# Mutations in a minibinder against a CARD domain-containing protein

The target is a CARD domain-containing protein.

Target sequence: MRESFEKQKRLLHDRYGAFSMEDRRRILCYLRKKNILTYRQMERLKHELLRLESKRVQCELDGNEVQAEAVESKILKKKEQFLKVLAQNKK

Starting binder sequence: SRKEVIKNFIEDMKKEIEKAPEKERDKLIEEKFEAFKKLLGKYVAKTKPKLAKEAIEELKKVGIDDPSALFRVIGKYAPGLVPLVWTFLAIIQ

This is the structural model for those sequences.
């Protein structure tokens, strides 16, 4: 189970990184013009991902690996949601 | 205050990015990221001068595409700035 989760996490991270920051901004710019509700959802996911990233780092610095792992699980779920919308709207 | 300088930088940057033509935004964002790192280094130099050299050297290694690295350096040397780093990153991503 842990090995499968780590492999899934690695695969998702690679897919997420395949969208450059420029590509992500381009897609978000398009959504802002064409689908404001989806744009707002993506902005919310972006803010939540940044908050979770900062929380994970805080947990790591405090030596709380159990909590850091729990936060990383939440990050994975949010990245999957974000990636789904990016893939559906790539042009 | 020293935090207010950083807050004003972020607000000004947001307005500049919003006004910039789309073609120029990627270059502008990279310039603002480097300027932000310098501002963070100045903050550490004034609040924790004995650690400033280490913090500045670690900040030089931080790339725009790795938010965890920036959070780690700031969490280590200036944890009170973490919300401002968060706000900055949300604007450029």
């Amino acid at each position: 189970m842990r090995e499968s989760f780590e492999k899934q996490k690695r695969l998702l991270h690679d897919r997420y990184g395949a969208f450059s920051m420029e590509d992500r901004r381009r897609i978000l710019c398009y959504l802002r013009k064409k689908n404001i509700l989806t744009y707002r959802q993506m902005e919310r996911l972006k803010h939540e991902l940044l908050r979770l990233e900062s929380k994970r780092v805080q947990c790591e610095l405090d030596g709380n690996e159990v909590q850091a792992e729990a936060v990383e699980s939440k990050i994975l779920k949010k990245k999957e949601q974000f990636l789904k919308v990016l893939a559906q709207n790539k042009k | 205050s020293r935090k207010e300088v950083i807050k004003n930088f972020i607000e000004d940057m947001k307005k500049e990015i919003e006004k910039a033509p789309e073609k120029e935004r990627d270059k502008l964002i990279e310039e603002k990221f480097e300027a932000f790192k310098k501002l963070l280094g100045k903050y550490v130099a004034k609040t924790k001068p004995k650690l400033a050299k280490e913090a500045i050297e670690e900040l030089k290694k931080v790339g725009i595409d790795d938010p965890s690295a920036l959070f780690r350096v700031i969490g280590k040397y200036a944890p009170g700035l973490v919300p401002l780093v968060w706000t900055f990153l949300a604007i450029i991503q």

All structures and outcomes described here are predictions from a structural model, plausible but not verified by measurement.

## 1. Lys76Met

Where Lys76Met is made, the binder's predicted affinity slips. On binder helix 4, lysine and methionine alike only graze target Leu61, so the local contact does not explain the decline. Elsewhere, the salt bridge from binder Glu22 to target Lys33 is lost, as are the contacts of binder Ser68 with target Glu53 and binder Ile92 with target Met21. Lys76 is retained.

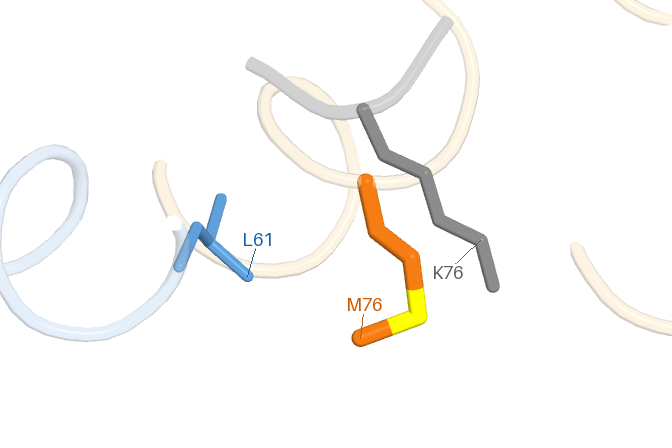
Lys76Met beside target Leu61, with the old side chain in gray, the new one in orange and target residues in blue. In every panel, a dashed line is a polar contact in that particular model; some don't hold up in repeat predictions, and the text doesn't count them.

## 2. Arg72Glu

Arg72Glu gives a worse binder in the model. Arg72, on helix 4, forms a salt bridge with target Glu60, whereas the variant cannot be placed reliably on the target. Reversing the charge probably turns that attraction into repulsion between two carboxylates. Arg72 stays.

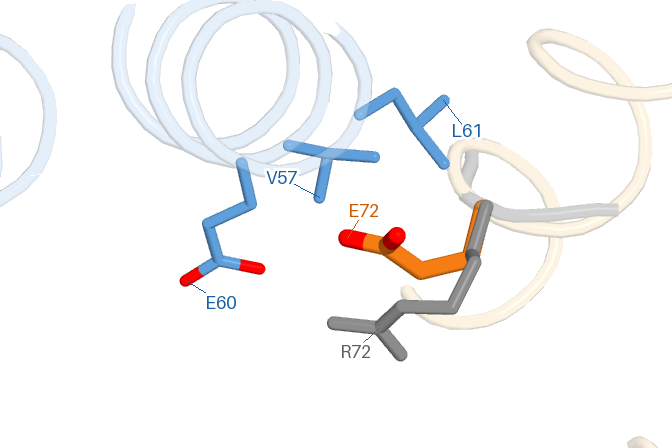
Arg72Glu, laid onto the earlier design's pose, with target Val57, Glu60 and Leu61.

## 3. Asp26Leu

Asp26Leu is predicted to render the binder less potent at binding the target. Asp26, on helix 2, lies against the like-charged target Glu22 but also pairs with target Arg25. Leucine keeps the packing and gives up both charge interactions, and the bridge from binder Glu22 to target Lys33 also disappears. The lost attractions may outweigh the relief from repulsion, and the mutation is dropped.

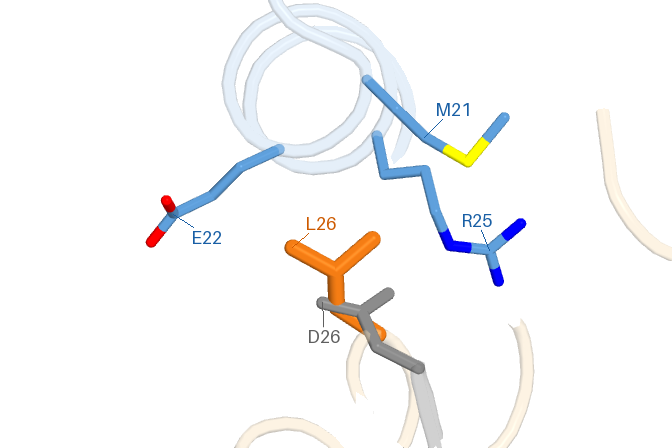
Asp26Leu with target Met21, Glu22 and Arg25.

## 4. Gln93His

For the Gln93His variant, the computed strength of binding grows. The binder's last residue rests on target Met21 in both forms, but histidine adds a hydrogen bond to target Arg24. Binder Pro67, Arg72 and Trp86 also gain packing against target Leu50, Val57 and His47, respectively. The imidazole ring may anchor the chain end by supplying a flat surface and a well-placed polar atom together. This variant becomes the best design so far.

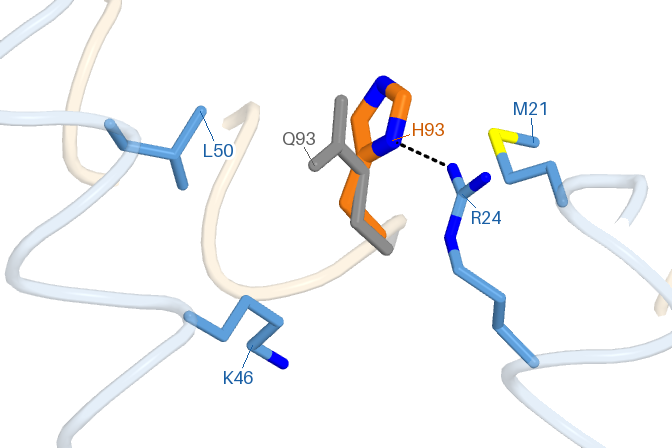
Gln93His with target Met21, Arg24, Lys46 and Leu50.

## 5. His93Met

Where His93Met is made, modelled affinity falls steeply. Methionine still lies against target Met21 but makes no hydrogen bond to target Arg24. Binder Pro67 also leaves target Leu50, and binder Trp86 loses a hydrogen bond to the backbone of target His47. Nonpolar contact alone appears insufficient at this position, so His93 is kept.

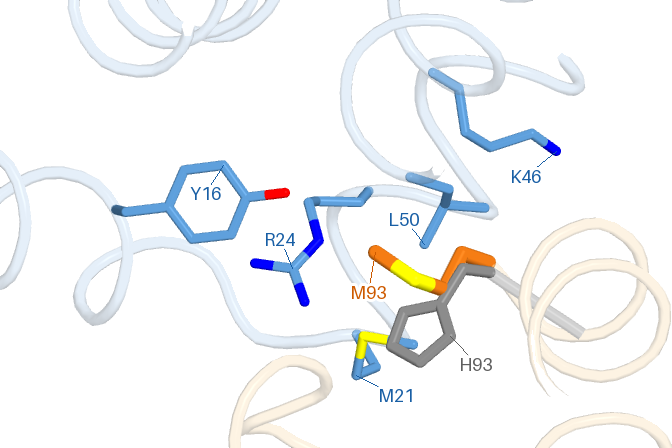
His93Met with target Tyr16, Met21, Arg24, Lys46 and Leu50.

## 6. Leu89Val

Leu89Val yields a weaker predicted binder. Both side chains pack from helix 5 against target Leu50, but valine is shorter and, being beta-branched, less suited to a helix. It may seat this end of the binder less well, since the hydrogen bonds from binder Trp86 to the target His47 backbone and from binder His93 to target Arg24 both disappear. Leu89 remains.

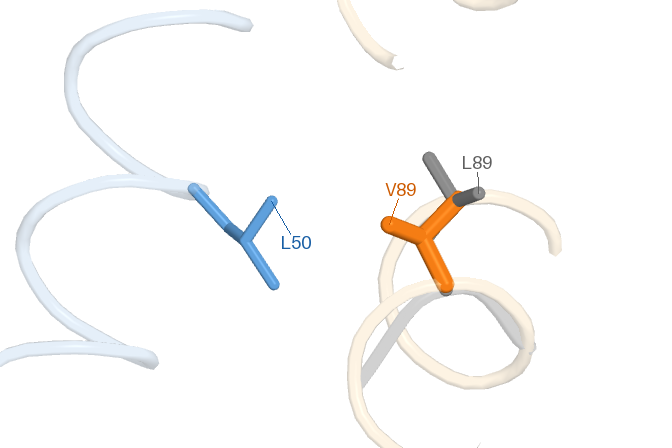
Leu89Val beside target Leu50.

## 7. Gly75Leu

Gly75Leu is expected to make the binder more potent at binding the target. Glycine, on helix 4, scarcely reaches target Leu61, while leucine packs against target Val57, Gln58 and Leu61. The new side chain probably fills a vacant, largely nonpolar space and may also steady the helix.

Nearby contacts rearrange. Binder Trp86 trades its contacts with target His47 for a hydrogen bond to target Ser54, binder Ala90 settles against that histidine, and binder Phe71 leaves target Val57. Leu75 joins His93 in the best design so far.

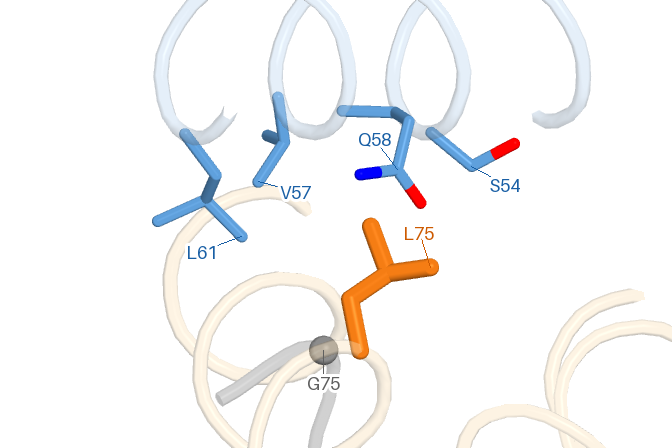
Gly75Leu with target Ser54, Val57, Gln58 and Leu61.

## 8. Phe71Lys

For the Phe71Lys variant, predicted binding strength shrinks sharply. Phe71 projects from helix 4 onto target Leu50, Glu53 and Ser54, and with lysine the model finds no dependable binding arrangement. Although target Glu53 offers an opposite charge, the site seems to require a hydrophobic side chain, perhaps because burying a charged amine is costly. Phe71 is retained.

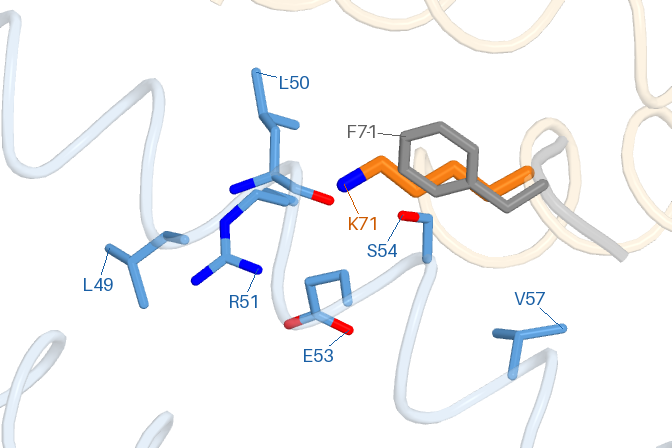
Phe71Lys, laid onto the earlier design's pose, with target Leu49, Leu50, Arg51, Glu53, Ser54 and Val57.

## 9. Ser68Leu

Where Ser68Leu is made, computed affinity drops a long way. The serine on helix 4 hydrogen-bonds to target Glu53 and Arg56, whereas leucine merely presses against Glu53. Binder Pro67 also loses contact with target Leu50, and binder Asp26 with target Glu22. A bulky nonpolar group probably crowds these charged target side chains while offering them no polar partner. Ser68 stays.

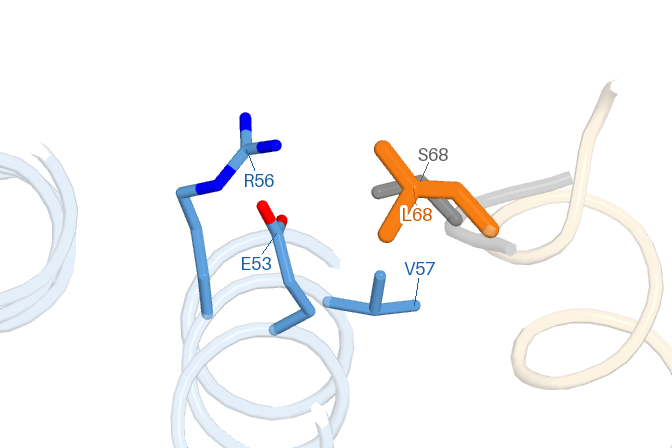
Ser68Leu with target Glu53, Arg56 and Val57.

## 10. Ile17Glu/Ala90Ile

Ile17Glu/Ala90Ile produces a much worse binder in the model. Ile17, on helix 1, has no stable contact with the target, and glutamate there forms a salt bridge with target Arg25. On helix 5, Ile90 keeps alanine's backbone hydrogen bond to target Lys46 and its packing on target His47. Binder Asp65 gains a salt bridge to target Arg24, while binder His93 loses its bond to that residue.

The new ion pairs thus do not ensure a better prediction. Glutamate might disturb the binder's own packing, or isoleucine might be too large for its site, but the effects cannot be separated. Neither mutation is kept.

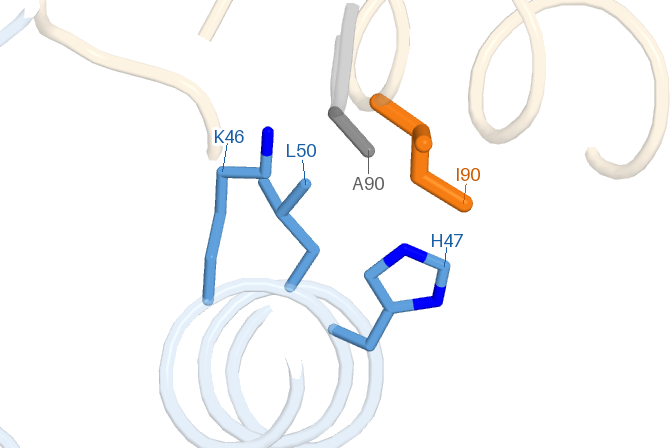
Ala90Ile with target Lys46, His47 and Leu50.

## 11. Asp26Lys/Trp86Arg

Asp26Lys/Trp86Arg renders the binder more potent in predicted binding. By this step, Asp26 lies against the like-charged target Glu22 without its earlier salt bridge, and lysine only brushes that glutamate. On helix 5, Arg86 preserves tryptophan's packing against target Leu50 and Arg51 but not its hydrogen bond to target Ser54. Binder Phe71 regains contact with target Val57.

Relief of charge repulsion may contribute, and arginine's long aliphatic stem may stand in for the indole ring, but neither mutation is tested alone. Both enter the best design so far.

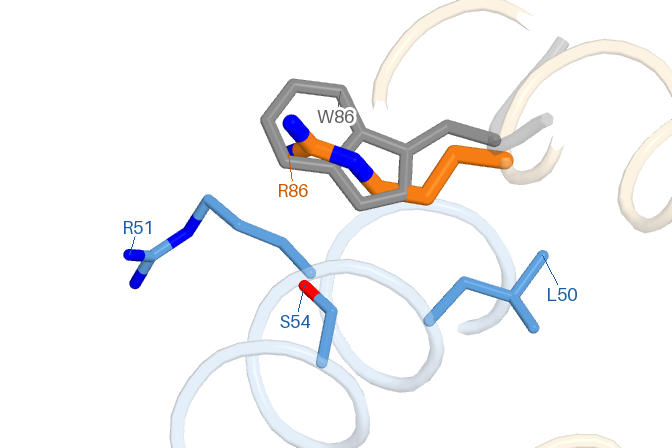
Trp86Arg with target Leu50, Arg51 and Ser54.

## 12. Arg25Gln/Lys50Ser

For the Arg25Gln/Lys50Ser variant, the modelled strength of binding persists at about the same level. Binder Arg25, on helix 2, sits near the identically numbered and identically charged target Arg25, which glutamine touches only lightly. Binder position 50, on helix 3, makes no lasting target contact with either side chain. Binder Ile92 loses its packing on target Met21, possibly offsetting any relief from repulsion. The pair is not carried forward.

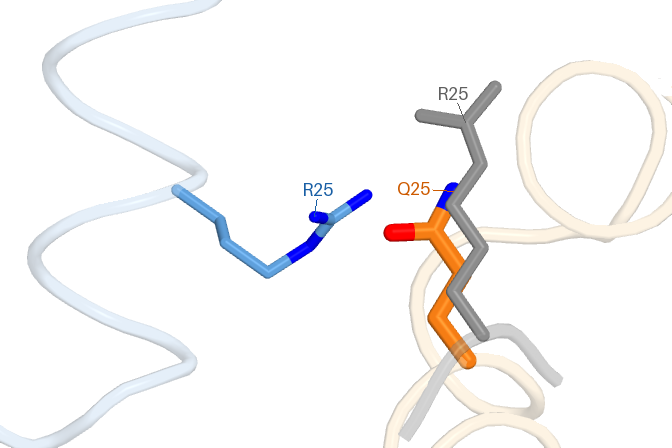
Binder Arg25Gln beside target Arg25.

## 13. Arg25Gln

Where Arg25Gln is made alone, predicted affinity is essentially preserved. Glutamine now hydrogen-bonds to target Arg25 in place of the like-charge approach, and binder Ile92 again parts from target Met21. Comparison with the previous step suggests that Lys50Ser has little effect and that removing this repulsion brings no net benefit. The binder keeps Arg25.

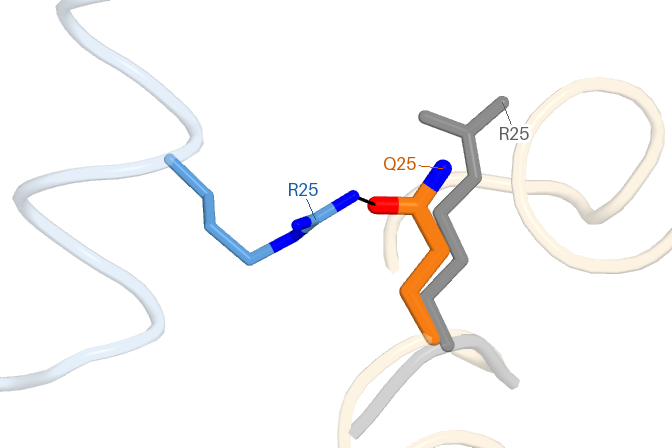
The single binder mutation Arg25Gln beside target Arg25.

## 14. Ile17Ala/Leu89Arg

Ile17Ala/Leu89Arg makes a far weaker predicted binder. Binder position 17 only skims target Arg25 before and after, and Arg89 still packs on target Leu50. However, binder Pro67, Ala90 and Ile92 lose their packing on target Leu50, His47 and Met21, respectively. New contacts form from binder His93 to target Tyr16 and between the two Arg25 residues.

A charge beside target Leu50 may unsettle helix 5, or alanine may leave a cavity within the binder. The paired change cannot distinguish these possibilities, and both mutations are dropped.

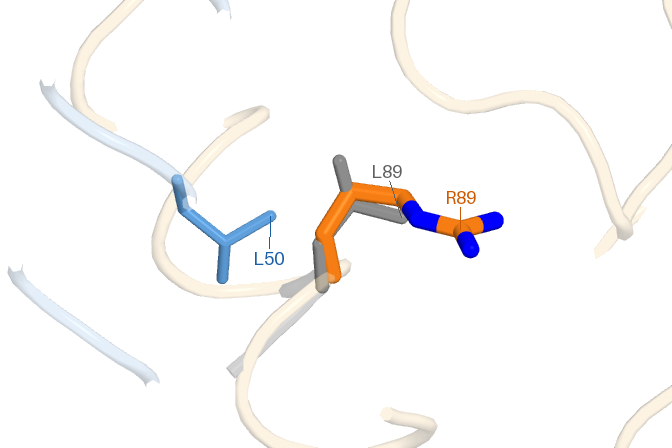
Leu89Arg beside target Leu50.

## 15. Arg25Phe

Arg25Phe leaves the binder neither clearly more nor less potent in modelled binding. The ring replaces the like-charge approach with packing against target Met21, Glu22 and Arg25. Binder Ile17 and Ala20 gain backbone hydrogen bonds with target Arg25, and binder Ile29 reaches target Met21. The added contacts do not account for the flat outcome, although, together with the glutamine variants, it suggests a tolerant position. Arg25 remains in the binder.

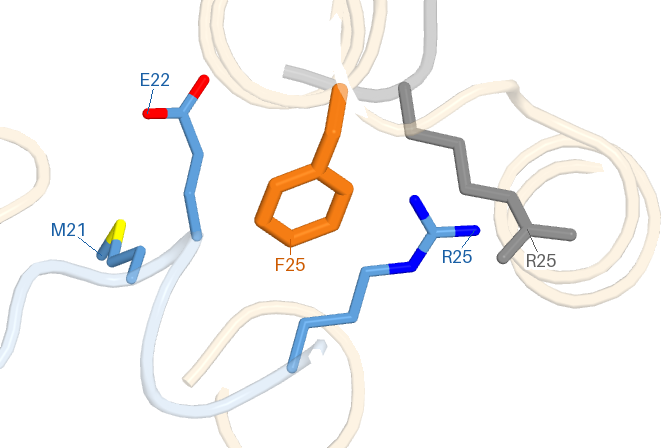
Binder Arg25Phe with target Met21, Glu22 and Arg25.

## 16. Ile92Glu

For the Ile92Glu variant, the expected strength of binding shrinks. Ile92, at the end of helix 5, packs against target Met21, which glutamate hardly contacts. The neighboring binder His93 also loses its hydrogen bond to target Arg24. A carboxylate is probably a poor partner for the methionine and may displace the chain end. Ile92 is kept.

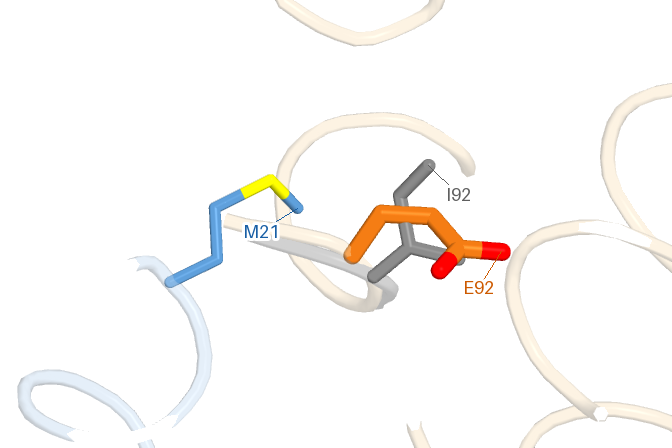
Ile92Glu beside target Met21.

## 17. Phe71Trp

Where Phe71Trp is made, computed affinity slips. Tryptophan keeps phenylalanine's contacts with target Glu53, Ser54 and Val57 but not with target Leu50, from which binder Pro67 also separates. The larger ring may hold helix 4 away from that leucine, so extra hydrophobic bulk does not appear useful here. Phe71 stays.

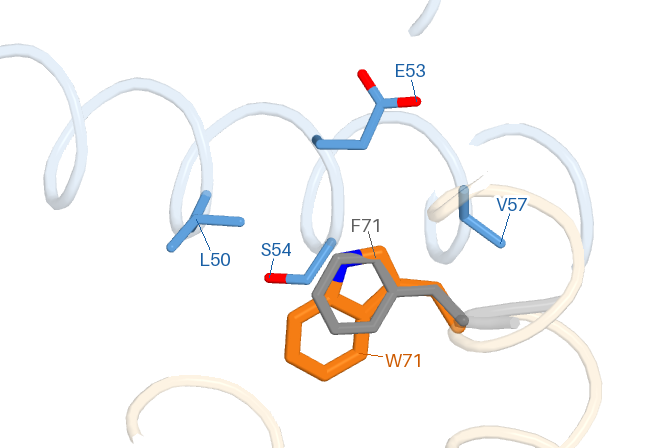
Phe71Trp with target Leu50, Glu53, Ser54 and Val57.

## 18. His93Leu

His93Leu gives a poorer binder by prediction. Like methionine, leucine maintains packing on target Met21 but cannot reproduce the hydrogen bond to target Arg24. Binder Ile92 also loses contact with target Met21. Histidine is the only residue tried here that makes both the packing contact and the polar bond, which plausibly explains its advantage, and it is retained.

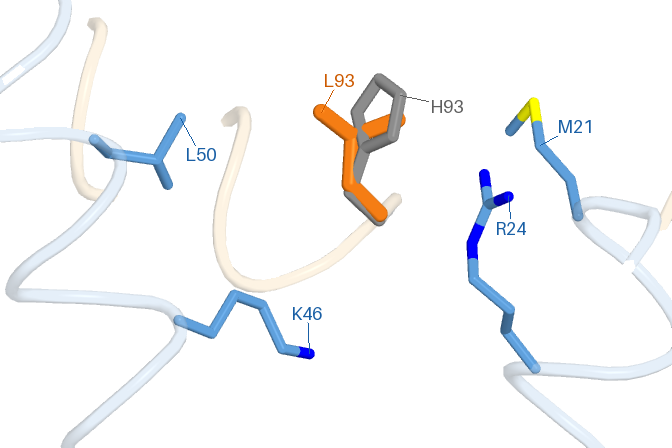
His93Leu with target Met21, Arg24, Lys46 and Leu50.

## 19. Phe71Leu

Phe71Leu renders the binder about as potent as before in predicted binding. Leucine packs only on target Glu53, giving up target Leu50, Ser54 and Val57. Binder Leu75 shifts from target Leu61 toward target Ser54, and binder Lys76 takes up contact with Leu61.

This repacking may compensate for the smaller side chain, suggesting that position 71 needs moderate hydrophobic bulk more than an aromatic ring. Binder Ser68 also loses its hydrogen bonds to target Glu53 and Arg56, so the cost of Ser68Leu may owe more to crowding than to those bonds. The mutation is not adopted.

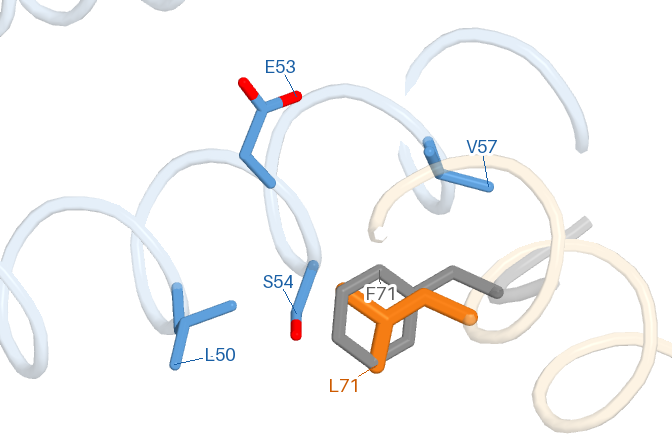
Phe71Leu with target Leu50, Glu53, Ser54 and Val57.

## Final design and target preferences

The best design overall comes from step 11 and carries Asp26Lys/Gly75Leu/Trp86Arg/Gln93His. It is predicted to bind far better than the starting design, and its interface is modelled with confidence.

Final binder sequence: SRKEVIKNFIEDMKKEIEKAPEKERKKLIEEKFEAFKKLLGKYVAKTKPKLAKEAIEELKKVGIDDPSALFRVILKYAPGLVPLVRTFLAIIH

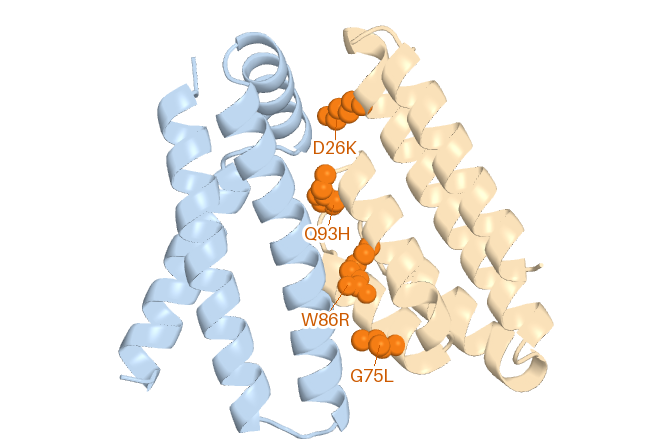
The final complex, with the target in pale blue, the binder in pale orange and the side chains that differ from the start as orange spheres.

The predictions favor hydrophobic coverage of the target helix running from Leu50 to Leu61. Binder Pro67, Phe71, Leu89 and the stem of Arg86 gather around target Leu50, while binder Leu75 covers target Val57, Gln58 and Leu61. Position 71 accepts phenylalanine or leucine, position 75 prefers leucine to glycine, and position 89 prefers leucine to valine. Beside this patch, the predictions favor a small polar residue at binder position 68, facing target Glu53 and Arg56, and a positive charge at binder position 72, facing target Glu60.

The binder's C-terminus holds a second site, where nonpolar Ile92 meets target Met21 and His93 both packs on that methionine and hydrogen-bonds to target Arg24. Binder Lys26 and Arg86 are supported only as a pair, while binder position 25 tolerates charged, polar and aromatic side chains.

The predictions disfavor lysine or tryptophan at binder position 71, glutamate at 72 or 92, leucine at 26 or 68, methionine at 76, and purely nonpolar side chains at 93. Both double mutations that replace binder Ile17 also fare poorly, although their partner mutations may be responsible.